# Substitutions in a nanobody against D,D-heptose 1,7-bisphosphate phosphatase

The target was D,D-heptose 1,7-bisphosphate phosphatase: MADKISAVFLDRDGVVNKKIEMDYVKKWDEFEFLPDAISAIKLINDKNIPVYLITNQSGIGRGKMTQKALDIVHQKMGGALAKEGAHIDEIFVCPHAPEDNCDCRKPKPGLLLQAKEKYPEIDFKNSWFIGDSQIDVEAGKAVGCRTYLLKTSESLMKVVESLNL

The starting nanobody, numbered sequentially along its chain, was: EVQLVESGGGVVQPGGSLRLSCVASRIFFIGFPMAWYRQTPGNQRDWLATIRGVIYIRYADSVKGRFTVSRDNAKNTVYLQMNSLRPEDTALYYCRDNENGYWGQGTLVTVSS

Folding the sequences together gives this model.
């Protein structure tokens, strides 16, 4: 067939889970999946396309939470996904505050480049990056991904169904 | 911990074929990304192919159409079928468990007339 989709990249906050306005998800009690997020991920899994998260978590760099706390949130997120037969293949995290001037924080594409280094079969031109912010679009475009800016009113499931996966 | 053992390397004439095997010490899940790489002296290891499960298969452009990766989960084995071999395919060939980052020891392939 025409070009096979190589991977789907997702932002976490505002795509998989509800954003907390002016704050961070610091513990599992604060994590809430967006409607249809699990089923959207499962649909991608059923297509045998790897799913990667690309997420800025500056709460770590600002001292508002620890890496260990984030790991627990992600472990429990993975468990909840697994109960529904879904999974995320890997999570790439930038823990830095904006003032740290790191190379990995979106809109810089550093986390996407880390993903390609680990998974050399990733072909960005044939991959989607779905995010809810312009920084996601900018990061994806920097490596040549197809990008989708998810609106607050949109279902991730409907967006994934509309992509030619 | 996974131990990976490659085999099937050897000396072959240009245009020939070899089948490499990579045996894993543990049952690996169908979703595990297993990959083949090769290395010539003084160079980095080059990615050749990845298989995730049975049907997600991707190749580097340099080997597409000549090399085929497959797996036999009952034998905990990943294969690399190499056809139409060229002298520039001479290298040490490695398999890798990309999920956990483990490498095999390598098997040498020499293509010479």
């Amino acid at each position: 067939m025409a070009d096979k989709i190589s991977a789907v990249f997702l932002d976490r906050d505002g795509v998989v889970n509800k954003k907390i306005e002016m704050d961070y998800v610091k513990k599992w009690d604060e994590f809430e999946f967006l409607p249809d997020a699990i089923s959207a991920i499962k649909l991608i899994n059923d297509k045998n396309i790897p799913v990667y998260l690309i997420t800025n978590q500056s709460g770590i760099g600002r001292g508002k939470m620890t890496q260990k706390a984030l790991d627990i949130v992600h472990q429990k997120m993975g468990g909840a996904l697994a109960k529904e037969g879904a999974h995320i293949d890997e999570i790439f995290v930038c823990p830095h505050a904006p003032e740290d001037n790191c190379d990995c924080r979106k809109p810089k594409p550093g986390l996407l480049l880390q993903a390609k280094e680990k998974y050399p079969e990733i072909d960005f031109k044939n991959s989607w990056f779905i995010g809810d912010s312009q920084i996601d679009v900018e990061a994806g475009k920097a490596v040549g991904c197809r990008t989708y800016l998810l609106k607050t009113s949109e279902s991730l499931m409907k967006v994934v169904e509309s992509l030619n996966l | 911990e996974v131990q990976l053992v490659e085999s099937g390397g050897g000396v072959v004439q240009p245009g020939g074929s070899l089948r490499l095997s990579c045996v894993a010490s543990r049952i690996f899940f169908i979703g595990f990304p297993m990959a083949w790489y090769r290395q010539t002296p003084g160079n980095q290891r080059d990615w050749l192919a990845t298989i995730r499960g049975v049907i997600y298969i991707r190749y580097a452009d340099s080997v597409k159409g000549r090399f085929t990766v497959s797996r036999d989960n009952a034998k905990n084995t990943v294969y690399l079928q190499m056809n139409s071999l060229r002298p520039e395919d001479t290298a040490l060939y490695y398999c890798r468990d990309n999920e956990n980052g483990y490498w095999g020891q390598g098997t040498l392939v020499t293509v010479s007339s």

Every structure and every verdict on binding below came from computation, not measurement.

## Mutant 1

With leucine in place of Tyr56 and arginine in place of Asn98, the nanobody scored far below the starting design. Tyr56, in CDR2, had hydrogen-bonded to the backbone of target Ser6 and rested against target Pro50 and Glu121, while Asn98, in CDR3, only grazed the surface. No reliable binding pose emerged. Losing the tyrosine's ring and hydroxyl was a plausible cause, though the arginine could have contributed.

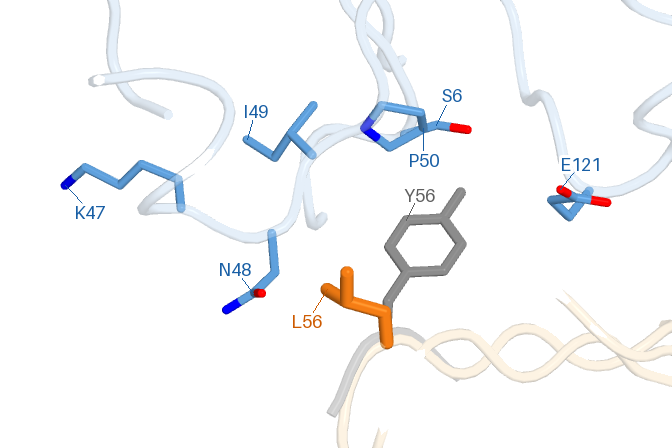
Leucine (orange) in place of Tyr56 (gray), with target residues including Ser6, Pro50 and Glu121 in blue. These views use one predicted model apiece and draw its polar contacts as dashes; the text counts only contacts that most of the models share.

## Mutant 2

Isoleucine in place of Arg96 and methionine in place of Glu99 made the modelled interaction much weaker than the starting nanobody's. Both CDR3 residues had merely brushed the target around Lys118, yet the mutant could not be placed with confidence. Such faint contacts did not explain the cost of swapping two charges for hydrophobic side chains.

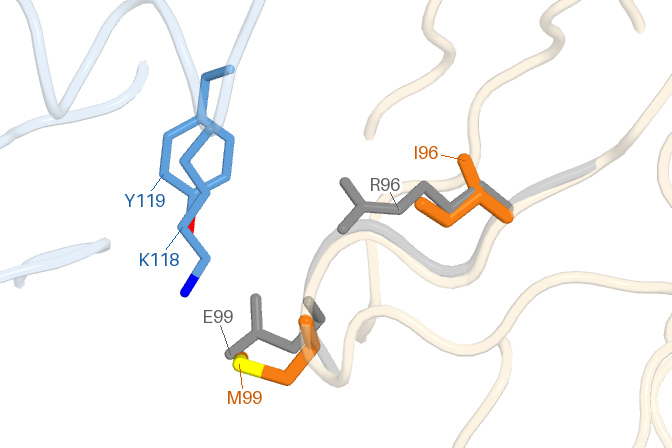
Isoleucine and methionine in place of Arg96 and Glu99, with target Lys118 and Tyr119.

## Mutant 3

A nanobody with phenylalanine in place of Tyr56 and leucine in place of Arg96 heavily underperformed the start in silico. Its pose was uncertain. Phenylalanine kept the ring but lacked the hydroxyl, presumably forfeiting the hydrogen bond to target Ser6, although losing Arg96 may have mattered as much.

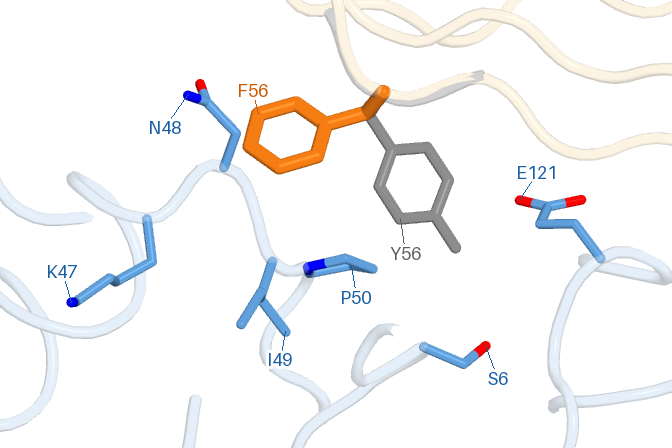
Phenylalanine in place of Tyr56, near target Ser6, Pro50 and Glu121.

## Mutant 4

Asparagine in place of both Thr50 and Tyr56 put the nanobody far below the start. Thr50, in CDR2, had lain against target Glu121 and hydrogen-bonded to it, so two partners of that glutamate changed together. No dependable pose remained, perhaps because the amides offered hydrogen bonding without the original shapes.

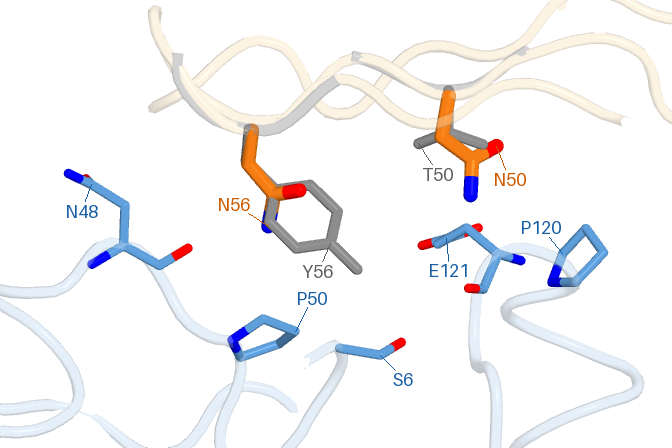
Asparagine in place of Thr50 and Tyr56, with target Ser6, Pro50 and Glu121.

## Mutant 5

With threonine in place of Ile55 and tryptophan in place of Tyr56, the modelled interaction got far weaker, leaving the start as the incumbent. The nanobody's Ile55 had packed against target Asn48. Threonine offered less nonpolar surface, and tryptophan added bulk without tyrosine's hydroxyl. Either might explain why no convincing pose was found.

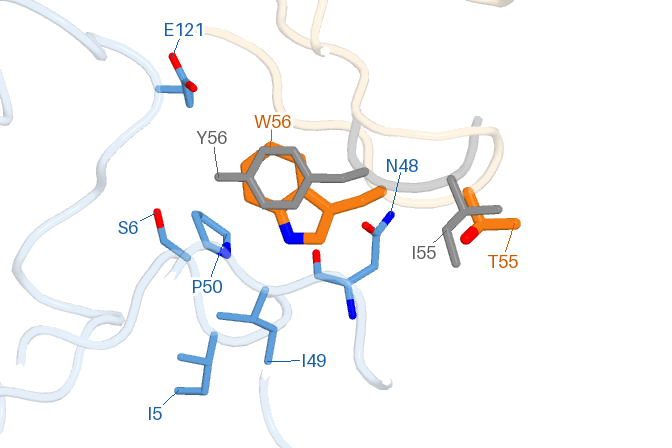
Threonine and tryptophan in place of Ile55 and Tyr56, with target Ser6, Asn48 and Pro50.

## Mutant 6

With threonine in place of Gly53 and serine in place of Val54, the nanobody scored above the start and became the incumbent. Neither CDR2 position touched the target consistently, before or after, but the pose moved. The nanobody's Pro33 came to rest on target Lys118. Its Arg52 gained packing against target Asp89 and a hydrogen bond to that residue's backbone, while giving up target Pro50, Tyr52 and Glu121. The benefit was probably indirect, perhaps through a change in the loop's preferred shape.

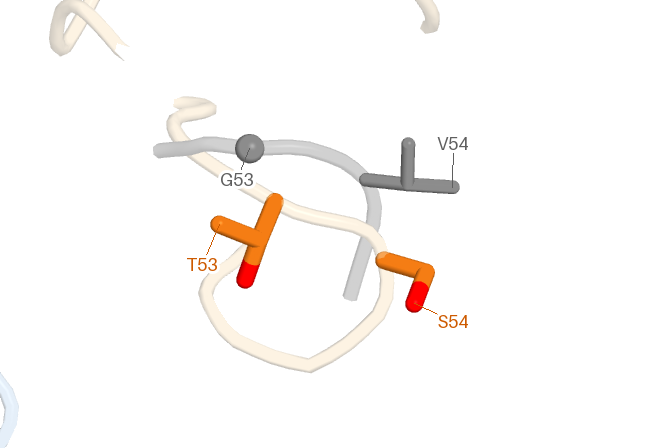
Threonine and serine in place of Gly53 and Val54, with no target residue near enough to draw.

## Mutant 7

Threonine in place of Arg58 and leucine in place of Arg96 left the nanobody far below the new incumbent. In the incumbent's pose, Arg58 of CDR2 lay against target Pro50 and Glu121, while Arg96 formed a salt bridge with target Glu117 and a hydrogen bond to its backbone. The mutant had no trustworthy pose, plausibly because the replacements lacked arginine's reach and charge.

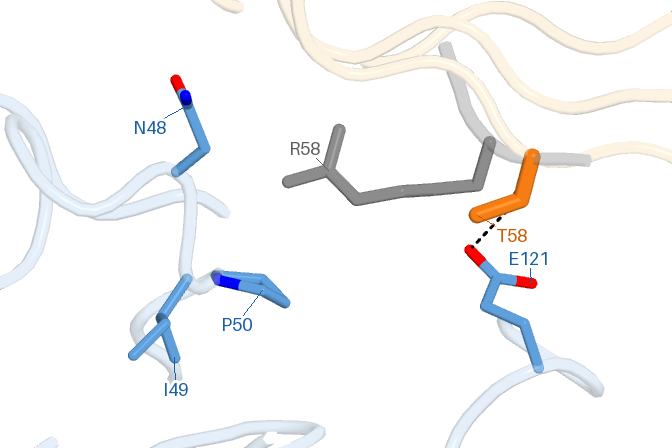
Threonine in place of Arg58, near target Pro50 and Glu121.

## Mutant 8

The mutant with tyrosine in place of Thr50 and asparagine in place of Arg52 badly underperformed the incumbent in silico. The nanobody's Thr50 had hydrogen-bonded to target Glu121, and its Arg52 had made a salt bridge with target Asp89 and a hydrogen bond to target Tyr119. No clear pose survived. Asparagine could not replace the charge, and tyrosine may have crowded the threonine's site.

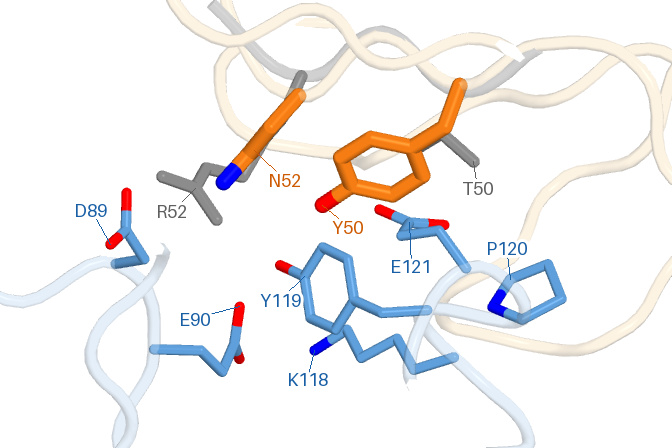
Tyrosine and asparagine in place of Thr50 and Arg52, with target Asp89, Tyr119 and Glu121.

## Mutant 9

Lysine in place of Pro33 and leucine in place of Glu99 made the modelled interaction weaker than the incumbent's. Pro33, in CDR1, had rested on target Lys118 and Tyr119, whereas the lysine formed a salt bridge with target Asp89. The leucine removed a like-charge pairing with target Glu90 but also a salt bridge to target Lys118. As the pose shifted, the nanobody's Arg52 lost hydrogen bonds to target Asp89 and Tyr119, and new CDR2 contacts elsewhere apparently did not compensate.

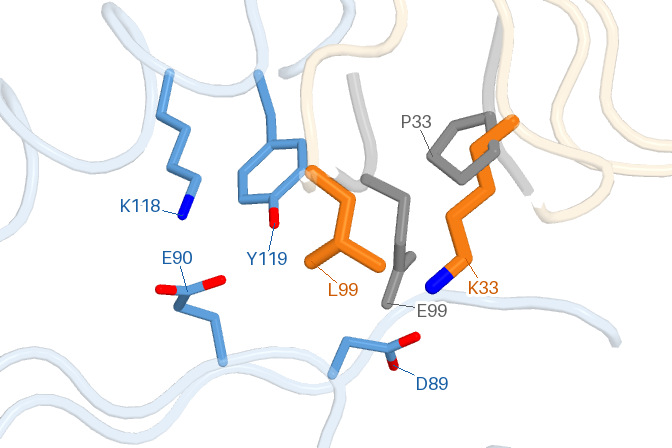
Lysine and leucine in place of Pro33 and Glu99, with target Asp89, Glu90 and Lys118.

## Mutant 10

Carrying glutamate in place of Pro33 and asparagine in place of Arg58, the nanobody scored far below the incumbent. The original residues had supplied packing against target Lys118 and Tyr119, and target Pro50 and Glu121, respectively. The mutant could not be positioned reliably. Lost packing or an extra negative charge near target Asp89 could have been responsible.

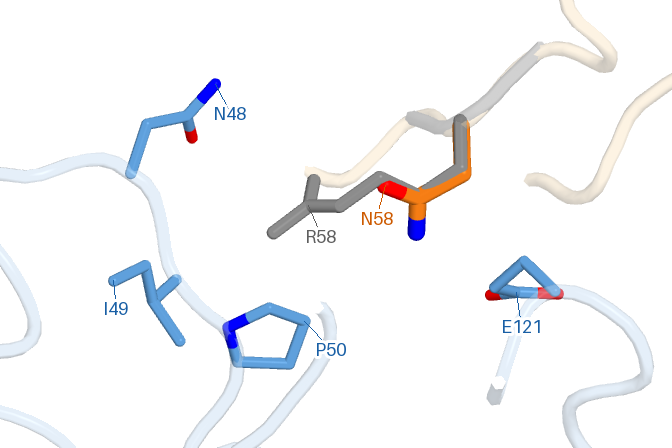
Asparagine in place of Arg58, near target Pro50 and Glu121.

## Mutant 11

With arginine in place of Thr50 and phenylalanine in place of Tyr56, the nanobody underperformed the incumbent in silico. The arginine formed salt bridges with target Asp89 and Glu121. However, the phenylalanine, now against target His87 and Asp89, lacked the tyrosine's hydrogen bonds to target Tyr52 and Glu121. In the altered pose, the nanobody's Arg52 lost its own bridge to target Asp89 and approached the like-charged target Lys118. The new salt bridges seemed to come at the expense of existing contacts.

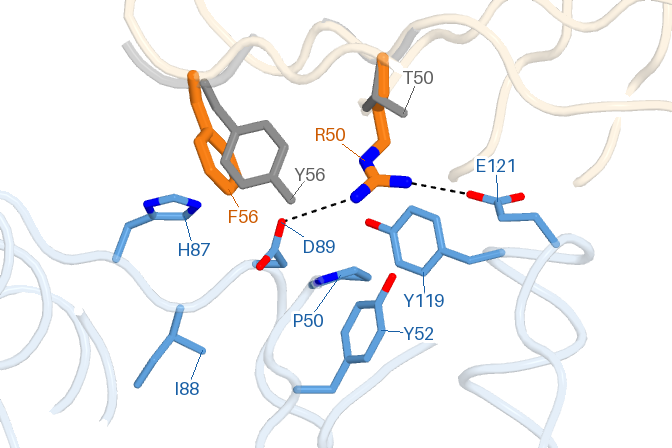
Arginine and phenylalanine in place of Thr50 and Tyr56, with target His87, Asp89 and Glu121.

## Mutant 12

Glycine in place of Arg52 and glutamine in place of Tyr56 greatly weakened the modelled interaction relative to the incumbent. Both nanobody residues had engaged target Asp89 and Tyr119. Removing a salt bridge and a broad aromatic surface together probably explained the absence of a credible pose.

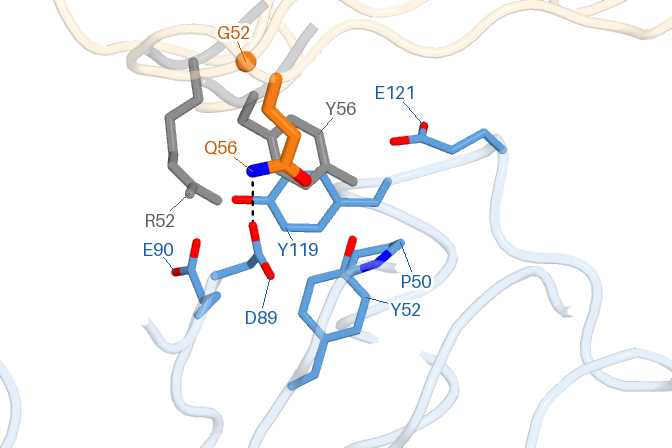
Glycine and glutamine in place of Arg52 and Tyr56, with target Asp89, Tyr119 and Glu121.

## Mutant 13

A nanobody with arginine in place of Tyr56 and histidine in place of Arg96 scored far below the incumbent. Its pose was unresolved. Despite the nearby target acids, arginine may have been a poor substitute for the ring's packing, and the shorter, mostly neutral histidine was unlikely to preserve the salt bridge to target Glu117.

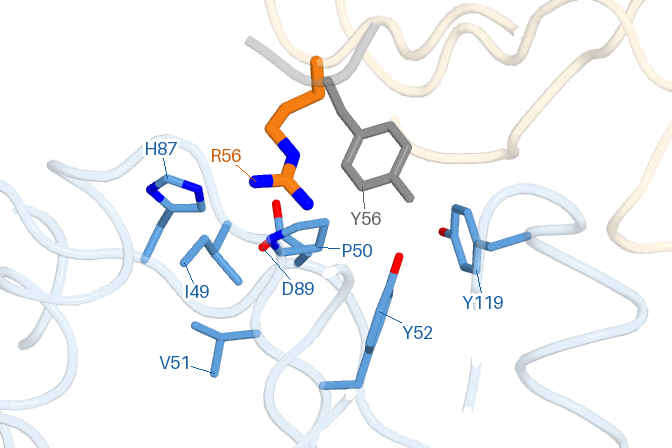
Arginine in place of Tyr56, near target Pro50, Tyr52 and Asp89.

## Mutant 14

Given serine in place of Arg58 and lysine in place of Arg96, the nanobody underperformed the incumbent in silico by a wide margin. No firm pose was predicted. Serine was probably too short to cover target Pro50 and Glu121, and lysine kept the charge that had paired with target Glu117 but not arginine's hydrogen-bonding geometry. The two effects could not be separated.

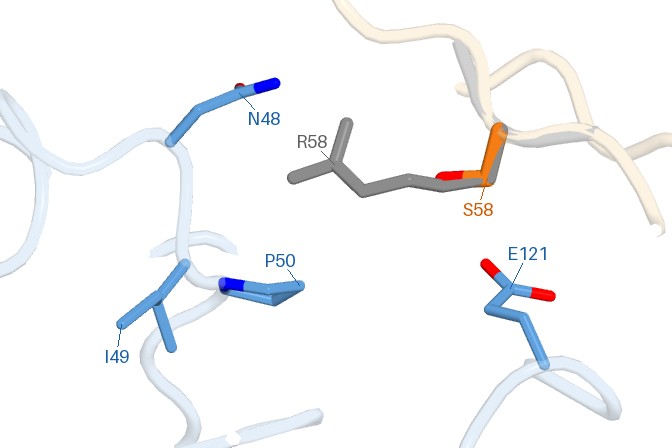
Serine in place of Arg58, near target Pro50 and Glu121.

## Mutant 15

With proline in place of Ile55 and aspartate in place of Tyr56, the modelled interaction became far weaker than the incumbent's. The nanobody's Ile55 had leaned on target His87, but the proline made no lasting contact. The aspartate exchanged the tyrosine's packing and hydrogen bonds for a negative charge beside target Asp89, which likely added repulsion.

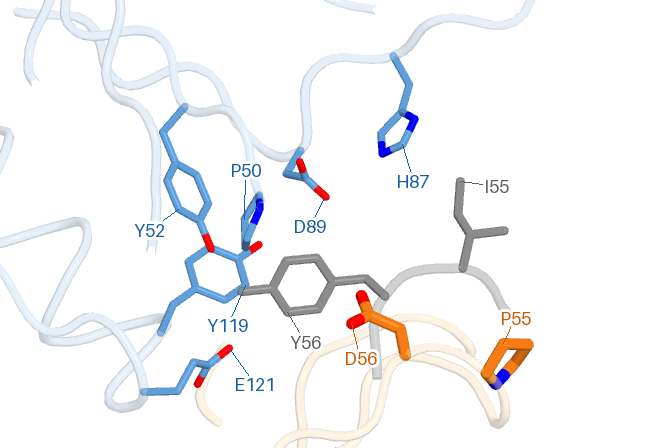
Proline and aspartate in place of Ile55 and Tyr56, with target His87 and Asp89.

## Mutant 16

The mutant with valine in place of Ile55 and alanine in place of Glu99 outperformed the incumbent in silico and replaced it. The valine packed against target Asn48 instead of His87. The alanine gave up the salt bridge to target Lys118 but made a backbone hydrogen bond with it, and no longer set an acid beside target Glu90.

The pose shifted too, and the nanobody's Arg52 regained target Pro50, Tyr52 and Glu121 while losing some contact with target Asp89. Relief of repulsion may have helped, but it had not sufficed in mutant 9, and the valine could share the credit.

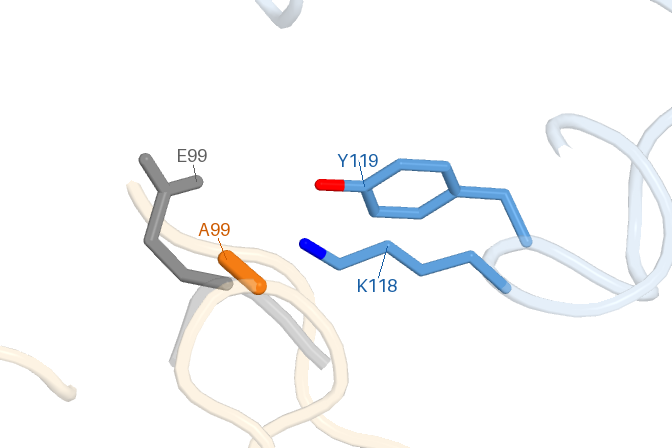
Alanine in place of Glu99, near target Lys118 and Tyr119.

## Mutant 17

Tyrosine in place of Arg52 and alanine in place of Asn98 dropped the nanobody far below the new incumbent. Its Arg52 had bridged target Asp89 and Glu121, which a neutral tyrosine could not do by charge. Its Asn98 had lain against target Tyr119 and hydrogen-bonded to the backbone of target Lys118. Either loss might account for the lack of a reliable pose.

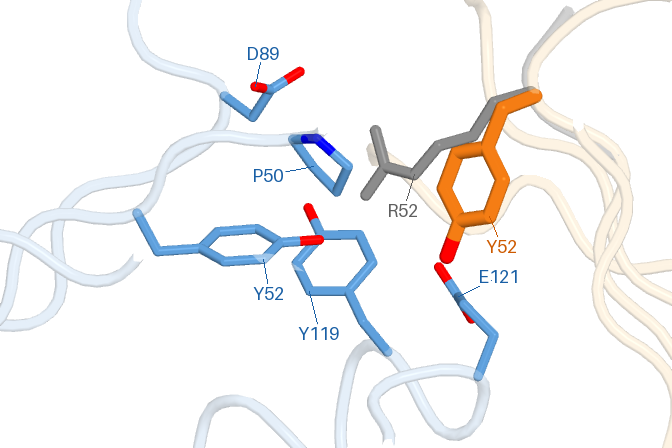
Tyrosine in place of Arg52, near target Tyr52, Asp89 and Glu121.

## Mutant 18

With arginine in place of Phe32 and lysine in place of Ala99, the modelled interaction got stronger than the incumbent's, and both substitutions were kept. The lysine retained the backbone hydrogen bond with target Lys118, adding a salt bridge to target Glu90 and a hydrogen bond to the backbone of target Asp89. The nanobody's Asn98 lost its hydrogen bond to target Lys118. Position 32, in CDR1, had no persistent contact either way, so the lysine seemed the likelier contributor, though it was never tested alone.

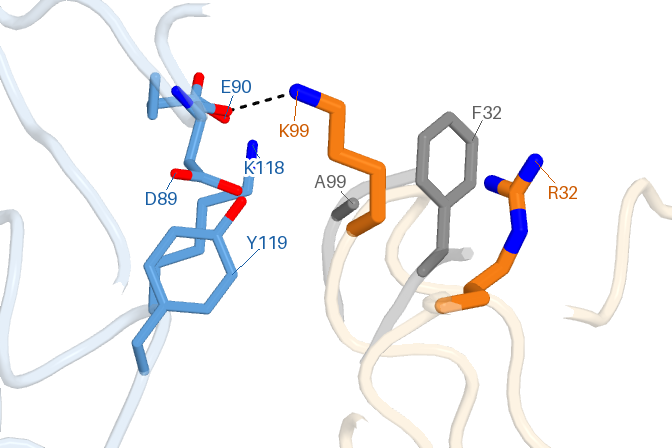
Arginine and lysine in place of Phe32 and Ala99, with target Asp89, Glu90 and Lys118.

## What the predictions favored

The best design was mutant 18, which scored far above the start and had a confidently predicted interface: EVQLVESGGGVVQPGGSLRLSCVASRIFFIGRPMAWYRQTPGNQRDWLATIRTSVYIRYADSVKGRFTVSRDNAKNTVYLQMNSLRPEDTALYYCRDNKNGYWGQGTLVTVSS

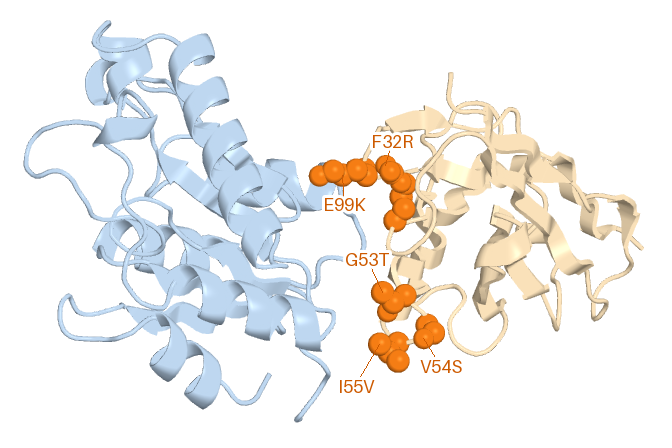
The whole final complex, with the target pale blue, the nanobody pale orange and side chains that differ from the start as orange spheres.

This nanobody carried Arg32, Thr53, Ser54, Val55 and Lys99 around a largely unchanged core of contacts. The predictions favored surrounding target Glu121 with the nanobody's framework Trp47, a small hydrogen-bonding Thr50, and Arg52, whose positive charge also reached target Asp89. They favored a ring with a hydroxyl at nanobody position 56 and a long arginine at 58, which hydrogen-bonded to the target backbone at Ser6 and Ile5, respectively.

Around that core, the preferred nanobody had a compact hydrophobic residue at 55 against target Asn48, asparagine at 98 against target Tyr119, and a positive side chain at 99 facing target Glu90.

The predictions argued against placing acids near target Asp89 and Glu90, and against adding salt bridges that displaced existing contacts. Every mutant that replaced the nanobody's Pro33, Thr50, Arg52, Tyr56, Arg58, Arg96 or Asn98 scored lower, although the paired substitutions left each residue's own importance uncertain.